The binder covers a patch of the FKBP-type PPIase domain of trigger factor from Finegoldia magna, where aromatic side chains from strands and loops lie among acidic residues. It is a nanobody (VHH), numbered sequentially rather than by an antibody scheme. All structures and effects on binding described here are computed, not measured in a laboratory.

Target sequence: NDTVSINFKGFVDDKAFDGGEAEDYELVLGSHTFIPGFEEQIVGHNAGDEFDVNVKFPEDYHEDSLKGKDAKFECKINSIKEKVLP

Starting nanobody: QVQLQESGGGLVQAGGSLRLSCAGSGRFSDVPLIAWFRQAPGKEREFVSSITLRGGGTVYRDSVKGRFTIARDNAANAVYLQMNSLKPEDTAVYYCAAEGMFRPPDYWGQGTQVTVSS

Folding the sequences together gives this model.
Amino acid sequence: NDTVSINFKGFVDDKAFDGGEAEDYELVLGSHTFIPGFEEQIVGHNAGDEFDVNVKFPEDYHEDSLKGKDAKFECKINSIKEKVLP
Amino acid sequence: QVQLQESGGGLVQAGGSLRLSCAGSGRFSDVPLIAWFRQAPGKEREFVSSITLRGGGTVYRDSVKGRFTIARDNAANAVYLQMNSLKPEDTAVYYCAAEGMFRPPDYWGQGTQVTVSS
Repeated sequence: NDTVSINFKGFVDDKAFDGGEAEDYELVLGSHTFIPGFEEQIVGHNAGDEFDVNVKFPEDYHEDSLKGKDAKFECKINSIKEKVLP
Repeated sequence: QVQLQESGGGLVQAGGSLRLSCAGSGRFSDVPLIAWFRQAPGKEREFVSSITLRGGGTVYRDSVKGRFTIARDNAANAVYLQMNSLKPEDTAVYYCAAEGMFRPPDYWGQGTQVTVSS
């Protein structure tokens, strides 16, 4: 359960959407708090990497302009903290 | 698990104000977003506003921008919806919900009635 500090900016139909970006967001991998497919595409990247994450908004999402749509998130990993277990 | 309880609803005249509270318990600190939804009789539930519990994101449906303000108090495990300049069309049961990032809510409160009279 590593914690990743990540910047992301989301696009639908090549346009950034409201609420789709954050900087220095701390994401705990395995927490299941992000849209399905997002965390899986972060695995294997290193601090400093810039990459795209491609996902699909759920059909039952509450925002009509986004539901069912493909989204691209431009991502950058700022740092990775490994959880140390005893 | 997360438990949510809304409060602050009531009857108010058009043009008035109400402040709704969403109190969280359980694993509330793990929740990325709290959102407010509302449902009027005979209508589908609709999104009103959301706030991230970490970082600085707020989102509002267009019809409430400038009238409603969402805020959080993480020390109190609470989110507030300040509703000003209320209109009869704002009449609905208001629900808070625990939402993931870019995904539908997983947990819902029981709702609080807001009635705006003309």

CDR3 makes most of the initial contacts, while the binder's Glu99, Phe37 and Phe47 meet the target's His62. Each design is made from, and compared with, the parent sequence, meaning the best one so far.

## Design 1: Arg54Tyr + Phe102Lys

The binder's Arg54, in CDR2, grazes the target's Tyr25 and Glu26. Its Phe102, in CDR3, sits in a target pocket lined by Phe8, Phe17, Gly19, Gly20, Ile35, Phe57 and Phe73. The Arg54Tyr + Phe102Lys variant is predicted to engage the target far less strongly than the parent sequence does. No reliable binding arrangement emerges. Burying a charge among aromatic rings is probably costly, although the two substitutions cannot be separated.

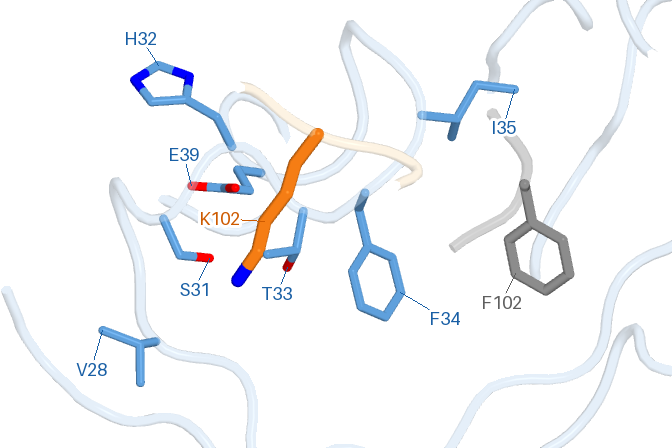
Phe102Lys, laid onto the parent's pose near the target's Thr33, Phe34 and Ile35, with the old side chain gray, the new one orange and target residues blue. Only one of the repeated predictions is pictured each time, with dashes for its possible hydrogen bonds; a bond that most other predictions lack is treated as absent in the text.

## Design 2: Met101Ser

The binder's Met101, in CDR3, rests against the target's Tyr25 and Phe34 and forms backbone-to-backbone hydrogen bonds with Thr33 and Ile35. Binding of the Met101Ser variant is modelled as weaker than that of the parent sequence. Its placement is uncertain. Serine offers the same backbone groups, so the missing nonpolar side chain is the likely cause.

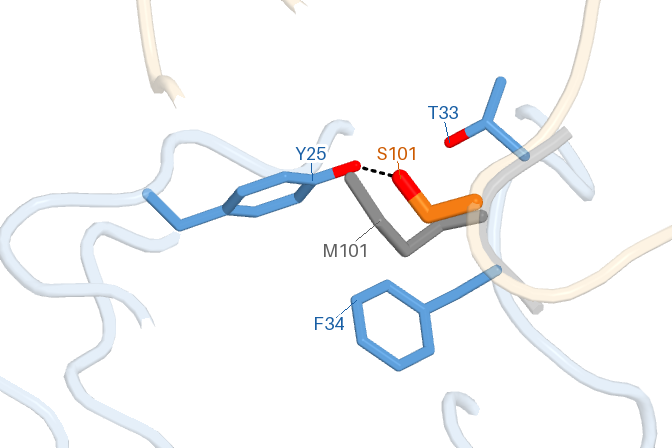
Met101Ser with the target's Tyr25, Thr33 and Phe34.

## Design 3: Met101Leu

Here the same methionine, lying against the target's Tyr25 and Phe34, becomes leucine. The Met101Leu variant is a weaker predicted binder than the parent sequence. Leucine keeps both ring contacts and the backbone hydrogen bonds, so the contacts do not explain the loss. Methionine's flexible, unbranched chain may simply fit better.

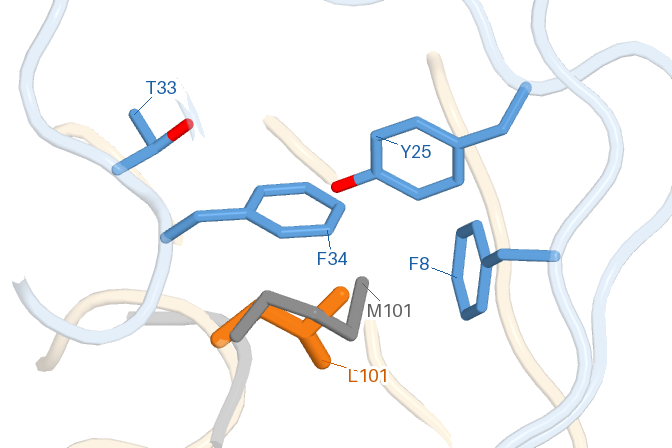
Met101Leu with the target's Phe8, Tyr25, Thr33 and Phe34.

## Design 4: Arg54Leu + Phe102Met

Nonpolar, nonaromatic residues replace both the binder's Arg54, at the edge of the target's Tyr25 and Glu26, and its pocket-filling Phe102. All told, the Arg54Leu + Phe102Met variant is expected to bind far more weakly. It cannot be placed with confidence. The pocket may need a flat ring as well as hydrophobicity, though Leu54 could share the blame.

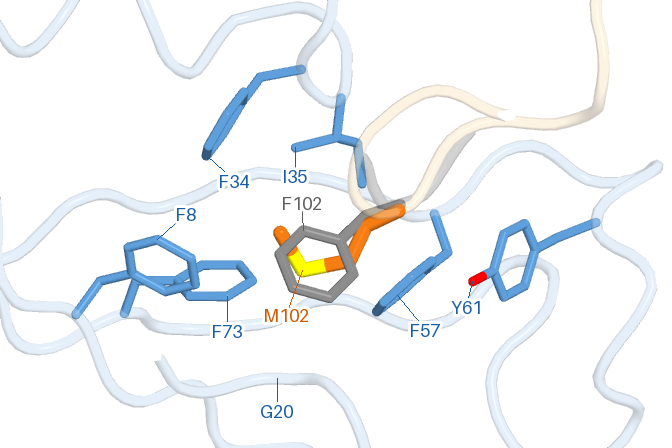
Phe102Met among the target's Phe8, Phe34, Ile35, Phe57, Tyr61 and Phe73.

## Design 5: Pro104Ala

The binder's Pro104, in CDR3, lies against the target's Pro58, Asp60 and Tyr61. The Pro104Ala variant is computed to engage the target about as strongly as the parent sequence does. Alanine only brushes the target's Asp60 and Tyr61, which suggests that proline's closer packing adds little. The parent is kept, proline included.

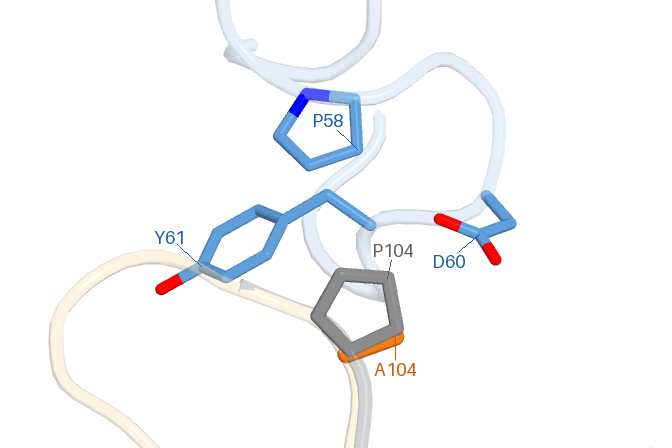
Pro104Ala beside the target's Pro58, Asp60 and Tyr61.

## Design 6: Thr52Ile + Gly55Val

Neither Thr52 nor Gly55, both in the binder's CDR2, makes a lasting contact with the target. Predicted binding of the Thr52Ile + Gly55Val variant is far stronger than that of the parent sequence. Both new side chains settle against the target's Tyr25. The binder's Arg54 now leans on that ring too and hydrogen-bonds to the target's Glu26 backbone, while the binder's Val59 reaches the target's Asp18.

Covering the tyrosine with nonpolar side chains plausibly gives CDR2 a foothold, but neither substitution can be credited alone. Both are carried forward in the new parent sequence.

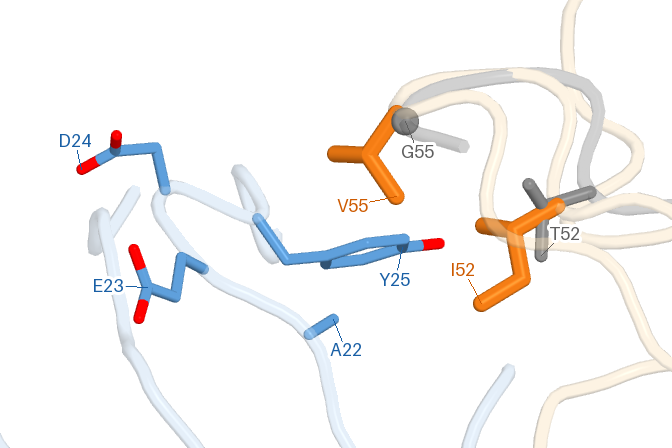
Thr52Ile + Gly55Val along the target's Ala22, Glu23, Asp24 and Tyr25.

## Design 7: Gly57Asn

The binder's Gly57, also in CDR2, has no regular partner on the target. The Gly57Asn variant is modelled as a stronger binder than the parent sequence. Asparagine hydrogen-bonds to the backbone of the target's Glu21, probably securing the loop at a further point. Asn57 joins the parent sequence.

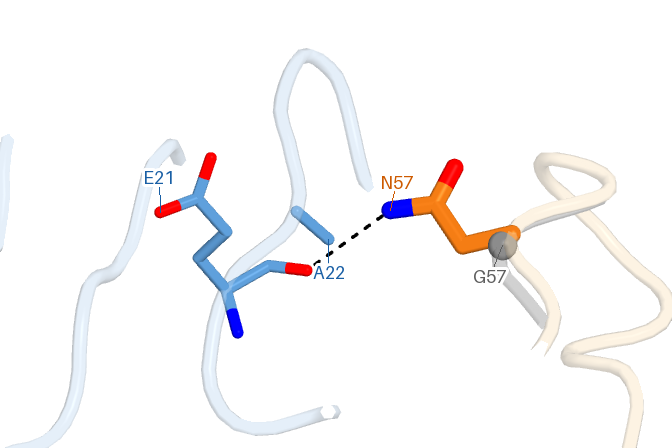
Gly57Asn next to the target's Glu21 and Ala22.

## Design 8: Pro104Asp

This substitution puts an acid in place of the proline that meets the target's Pro58, Asp60 and Tyr61. Overall, the Pro104Asp variant is predicted to bind more weakly. Aspartate contacts the target's Tyr61 and hydrogen-bonds to its His62 backbone, but also sits close to its Asp60. Since alanine is tolerated here, repulsion between like charges is a likelier cause than the loss of proline.

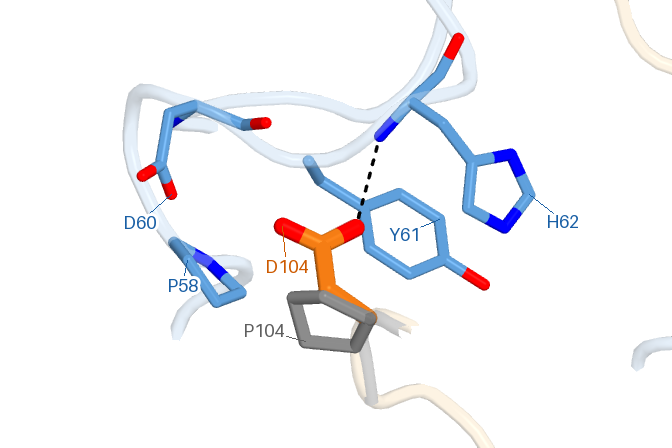
Pro104Asp with the target's Pro58, Asp60, Tyr61 and His62.

## Design 9: Pro32Leu

The binder's Pro32, in CDR1, rests on the target's Thr33. The Pro32Leu variant is expected to engage the target far less strongly than the parent sequence does. Leucine reaches the target's Tyr25, Thr33 and Phe34, but the binder's Ile52 and Val55 lose their hold on Tyr25. The larger side chain may crowd out CDR2, so a local gain in contact can cost more elsewhere.

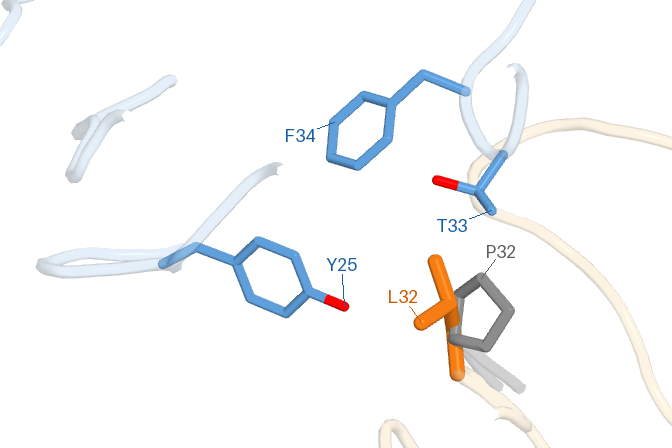
Pro32Leu against the target's Tyr25, Thr33 and Phe34.

## Design 10: Arg54Val + Glu99Asp

In the parent, the binder's Arg54 contacts the target's Tyr25 and the Glu26 backbone, and its Glu99, in CDR3, hydrogen-bonds to the target's His62. Computed binding of the Arg54Val + Glu99Asp variant is far weaker than that of the parent sequence. Valine makes no sustained contact, and aspartate only skims the histidine. The binder's Val59 also leaves the target's Asp18. Aspartate may be too short to keep the hydrogen bond, but its effect is not isolated.

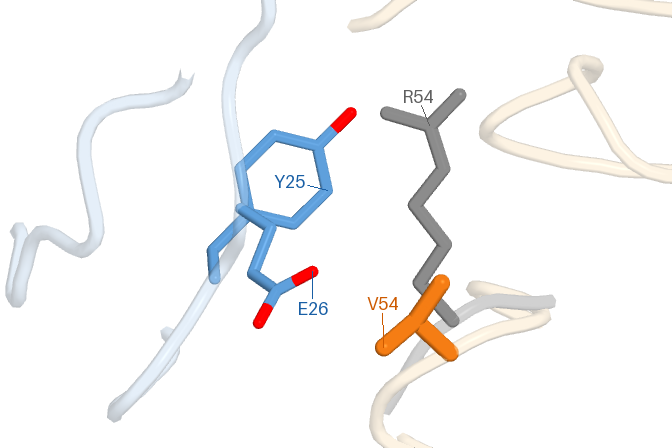
Arg54Val near the target's Tyr25 and Glu26.

## Design 11: Arg54Ser

Now the binder's Arg54 changes alone, with the same starting contacts to the target's Tyr25 and Glu26. The Arg54Ser variant is a stronger predicted binder than the parent sequence, and is carried forward. Serine only grazes the target's Tyr25. The binder's Phe102 gains contact with the target's Phe34, but that also happens in designs 8 and 10, so the contacts do not account for the improvement. Arginine evidently is dispensable in these models, which points suspicion toward the accompanying substitutions in designs 1, 4 and 10 without clearing tyrosine, leucine or valine.

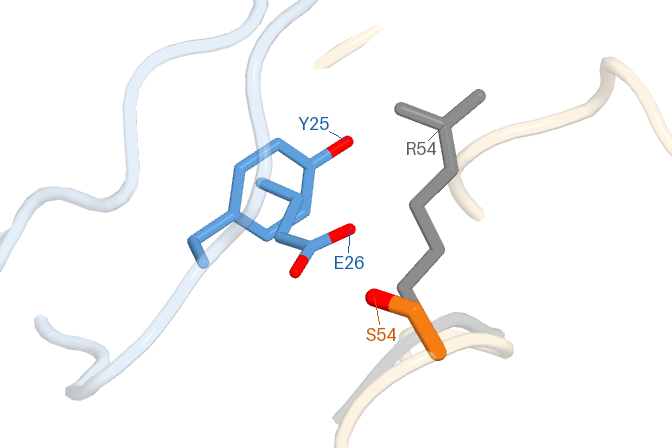
Arg54Ser near the target's Tyr25 and Glu26.

## Design 12: Pro32Asp

The binder's Pro32, still against the target's Thr33, becomes aspartate. Taken as a whole, the Pro32Asp variant is modelled to bind far more weakly. Aspartate hydrogen-bonds to the target's Tyr25 and Thr33, but these bonds may not repay the cost of stripping water from its charge. With leucine also faring poorly, proline's compact ring and rigid backbone may be what suits this position.

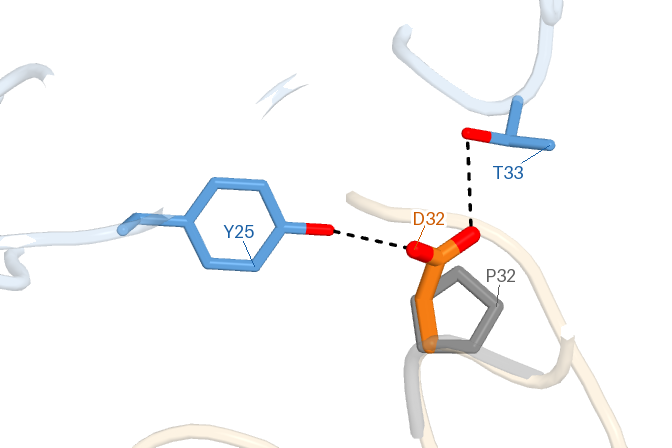
Pro32Asp with the target's Tyr25 and Thr33.

## Design 13: Phe102Gln

The binder's Phe102 now contacts the target's Phe8, Phe17, Gly20, Phe34, Ile35, Phe57 and Phe73. The Phe102Gln variant is predicted to engage the target far less strongly than the parent sequence does. No dependable pose is found. This single substitution isolates the importance of position 102: a polar amide presumably cannot replace a ring in so hydrophobic a pocket.

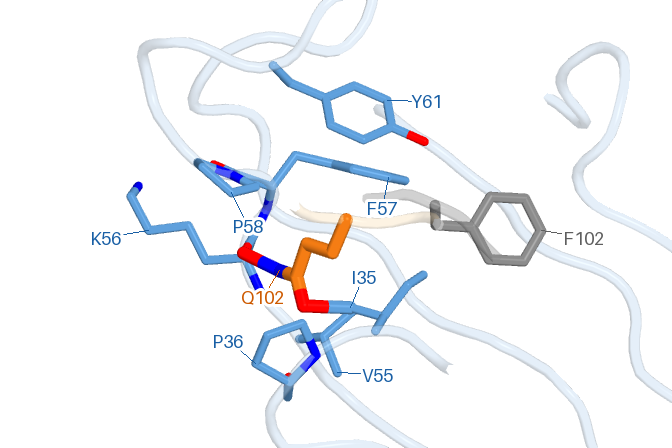
Phe102Gln with the target's Ile35, Pro36, Phe57, Pro58 and Tyr61.

## Design 14: Asn57Ser + Pro105His

The binder's Asn57 bonds to the target's Glu21 backbone, and its Pro105, in CDR3, lightly touches the target's His62. Expected binding of the Asn57Ser + Pro105His variant is far weaker than that of the parent sequence. Neither new residue keeps a stable contact. Serine is probably too short to reach, consistent with design 7, and losing proline may also loosen CDR3.

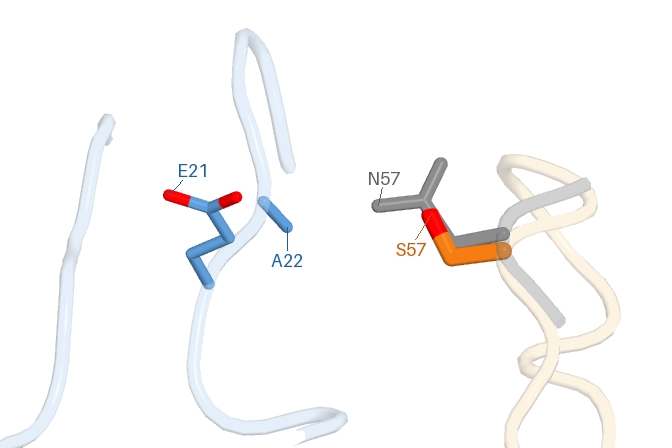
Asn57Ser near the target's Glu21 and Ala22.

## Design 15: Ile34Val + Phe102Gly

The binder's Ile34, in CDR1, has no persistent target contact, whereas its Phe102 fills the aromatic pocket. The Ile34Val + Phe102Gly variant is computed to be a weaker binder than the parent sequence. Val34 stays out of contact, Gly102 merely brushes the target's Ile35, Phe57, Pro58 and Tyr61, and the binder's Met101 loses the target's Tyr25. The emptied pocket is the likely cause. The loss is milder than in the other designs altering Phe102, which the contacts leave unexplained.

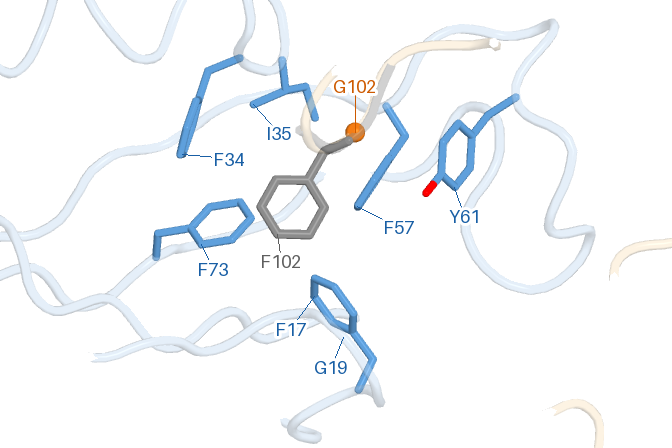
Phe102Gly among the target's Phe17, Phe34, Ile35, Phe57, Tyr61 and Phe73.

## Design 16: Arg103Tyr + Pro105Val

The binder's Arg103, in CDR3, lies along the target's Phe34 and Ile35 and hydrogen-bonds to the Phe34 backbone; its Pro105 grazes the target's His62. On balance, the Arg103Tyr + Pro105Val variant is predicted to bind more weakly. Tyrosine meets the target's Pro36 instead, without the hydrogen bond, and valine makes no lasting contact. The binder's Pro104 also loses the target's Tyr61. Either substitution might shift CDR3.

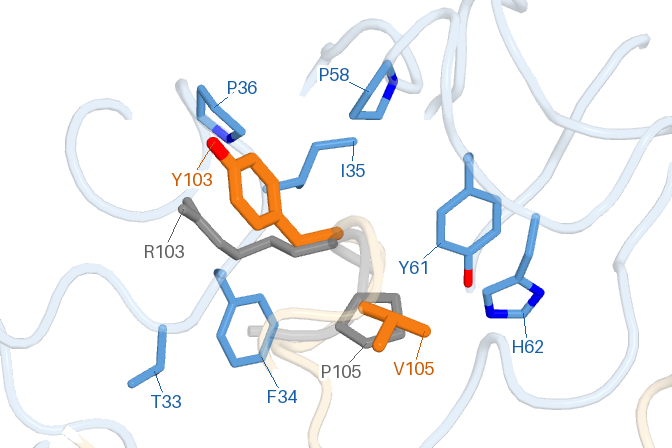
Arg103Tyr + Pro105Val with the target's Phe34, Ile35, Pro36, Tyr61 and His62.

## What the predictions favor

The best sequence is design 11, carrying Thr52Ile + Arg54Ser + Gly55Val + Gly57Asn, all in CDR2. It is predicted to bind far more strongly than the starting nanobody, with a confidently modelled interface.

Final nanobody: QVQLQESGGGLVQAGGSLRLSCAGSGRFSDVPLIAWFRQAPGKEREFVSSIILSVGNTVYRDSVKGRFTIARDNAANAVYLQMNSLKPEDTAVYYCAAEGMFRPPDYWGQGTQVTVSS

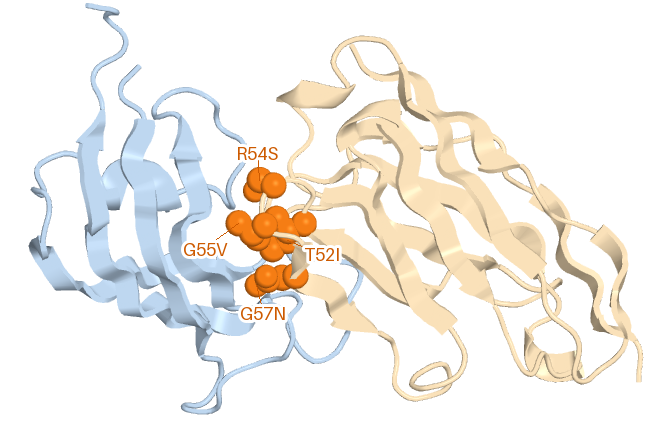
The final complex, with the target pale blue, the binder pale orange and the side chains that differ from the start as orange spheres.

The predictions favor a CDR3 with phenylalanine at 102 in the target's aromatic pocket and methionine at 101 against the target's Tyr25 and Phe34. They also support keeping the binder's Arg103 along the target's Phe34 and Ile35, and its Glu99 bonded to the target's His62, though both are tested only in pairs. Binder position 104 accepts proline or alanine, and position 32 does best with proline.

In CDR2, they favor the nonpolar pair Ile52 and Val55, with Ile52 retaining contact with the target's Tyr25 in the final model. Serine is preferred to arginine at 54, and asparagine at 57 reaches the target's Glu21 backbone.

They disfavor a polar residue or an empty space in the aromatic pocket, an acid beside the target's Asp60, and bulk or negative charge at binder position 32, even when the new side chain makes additional contacts.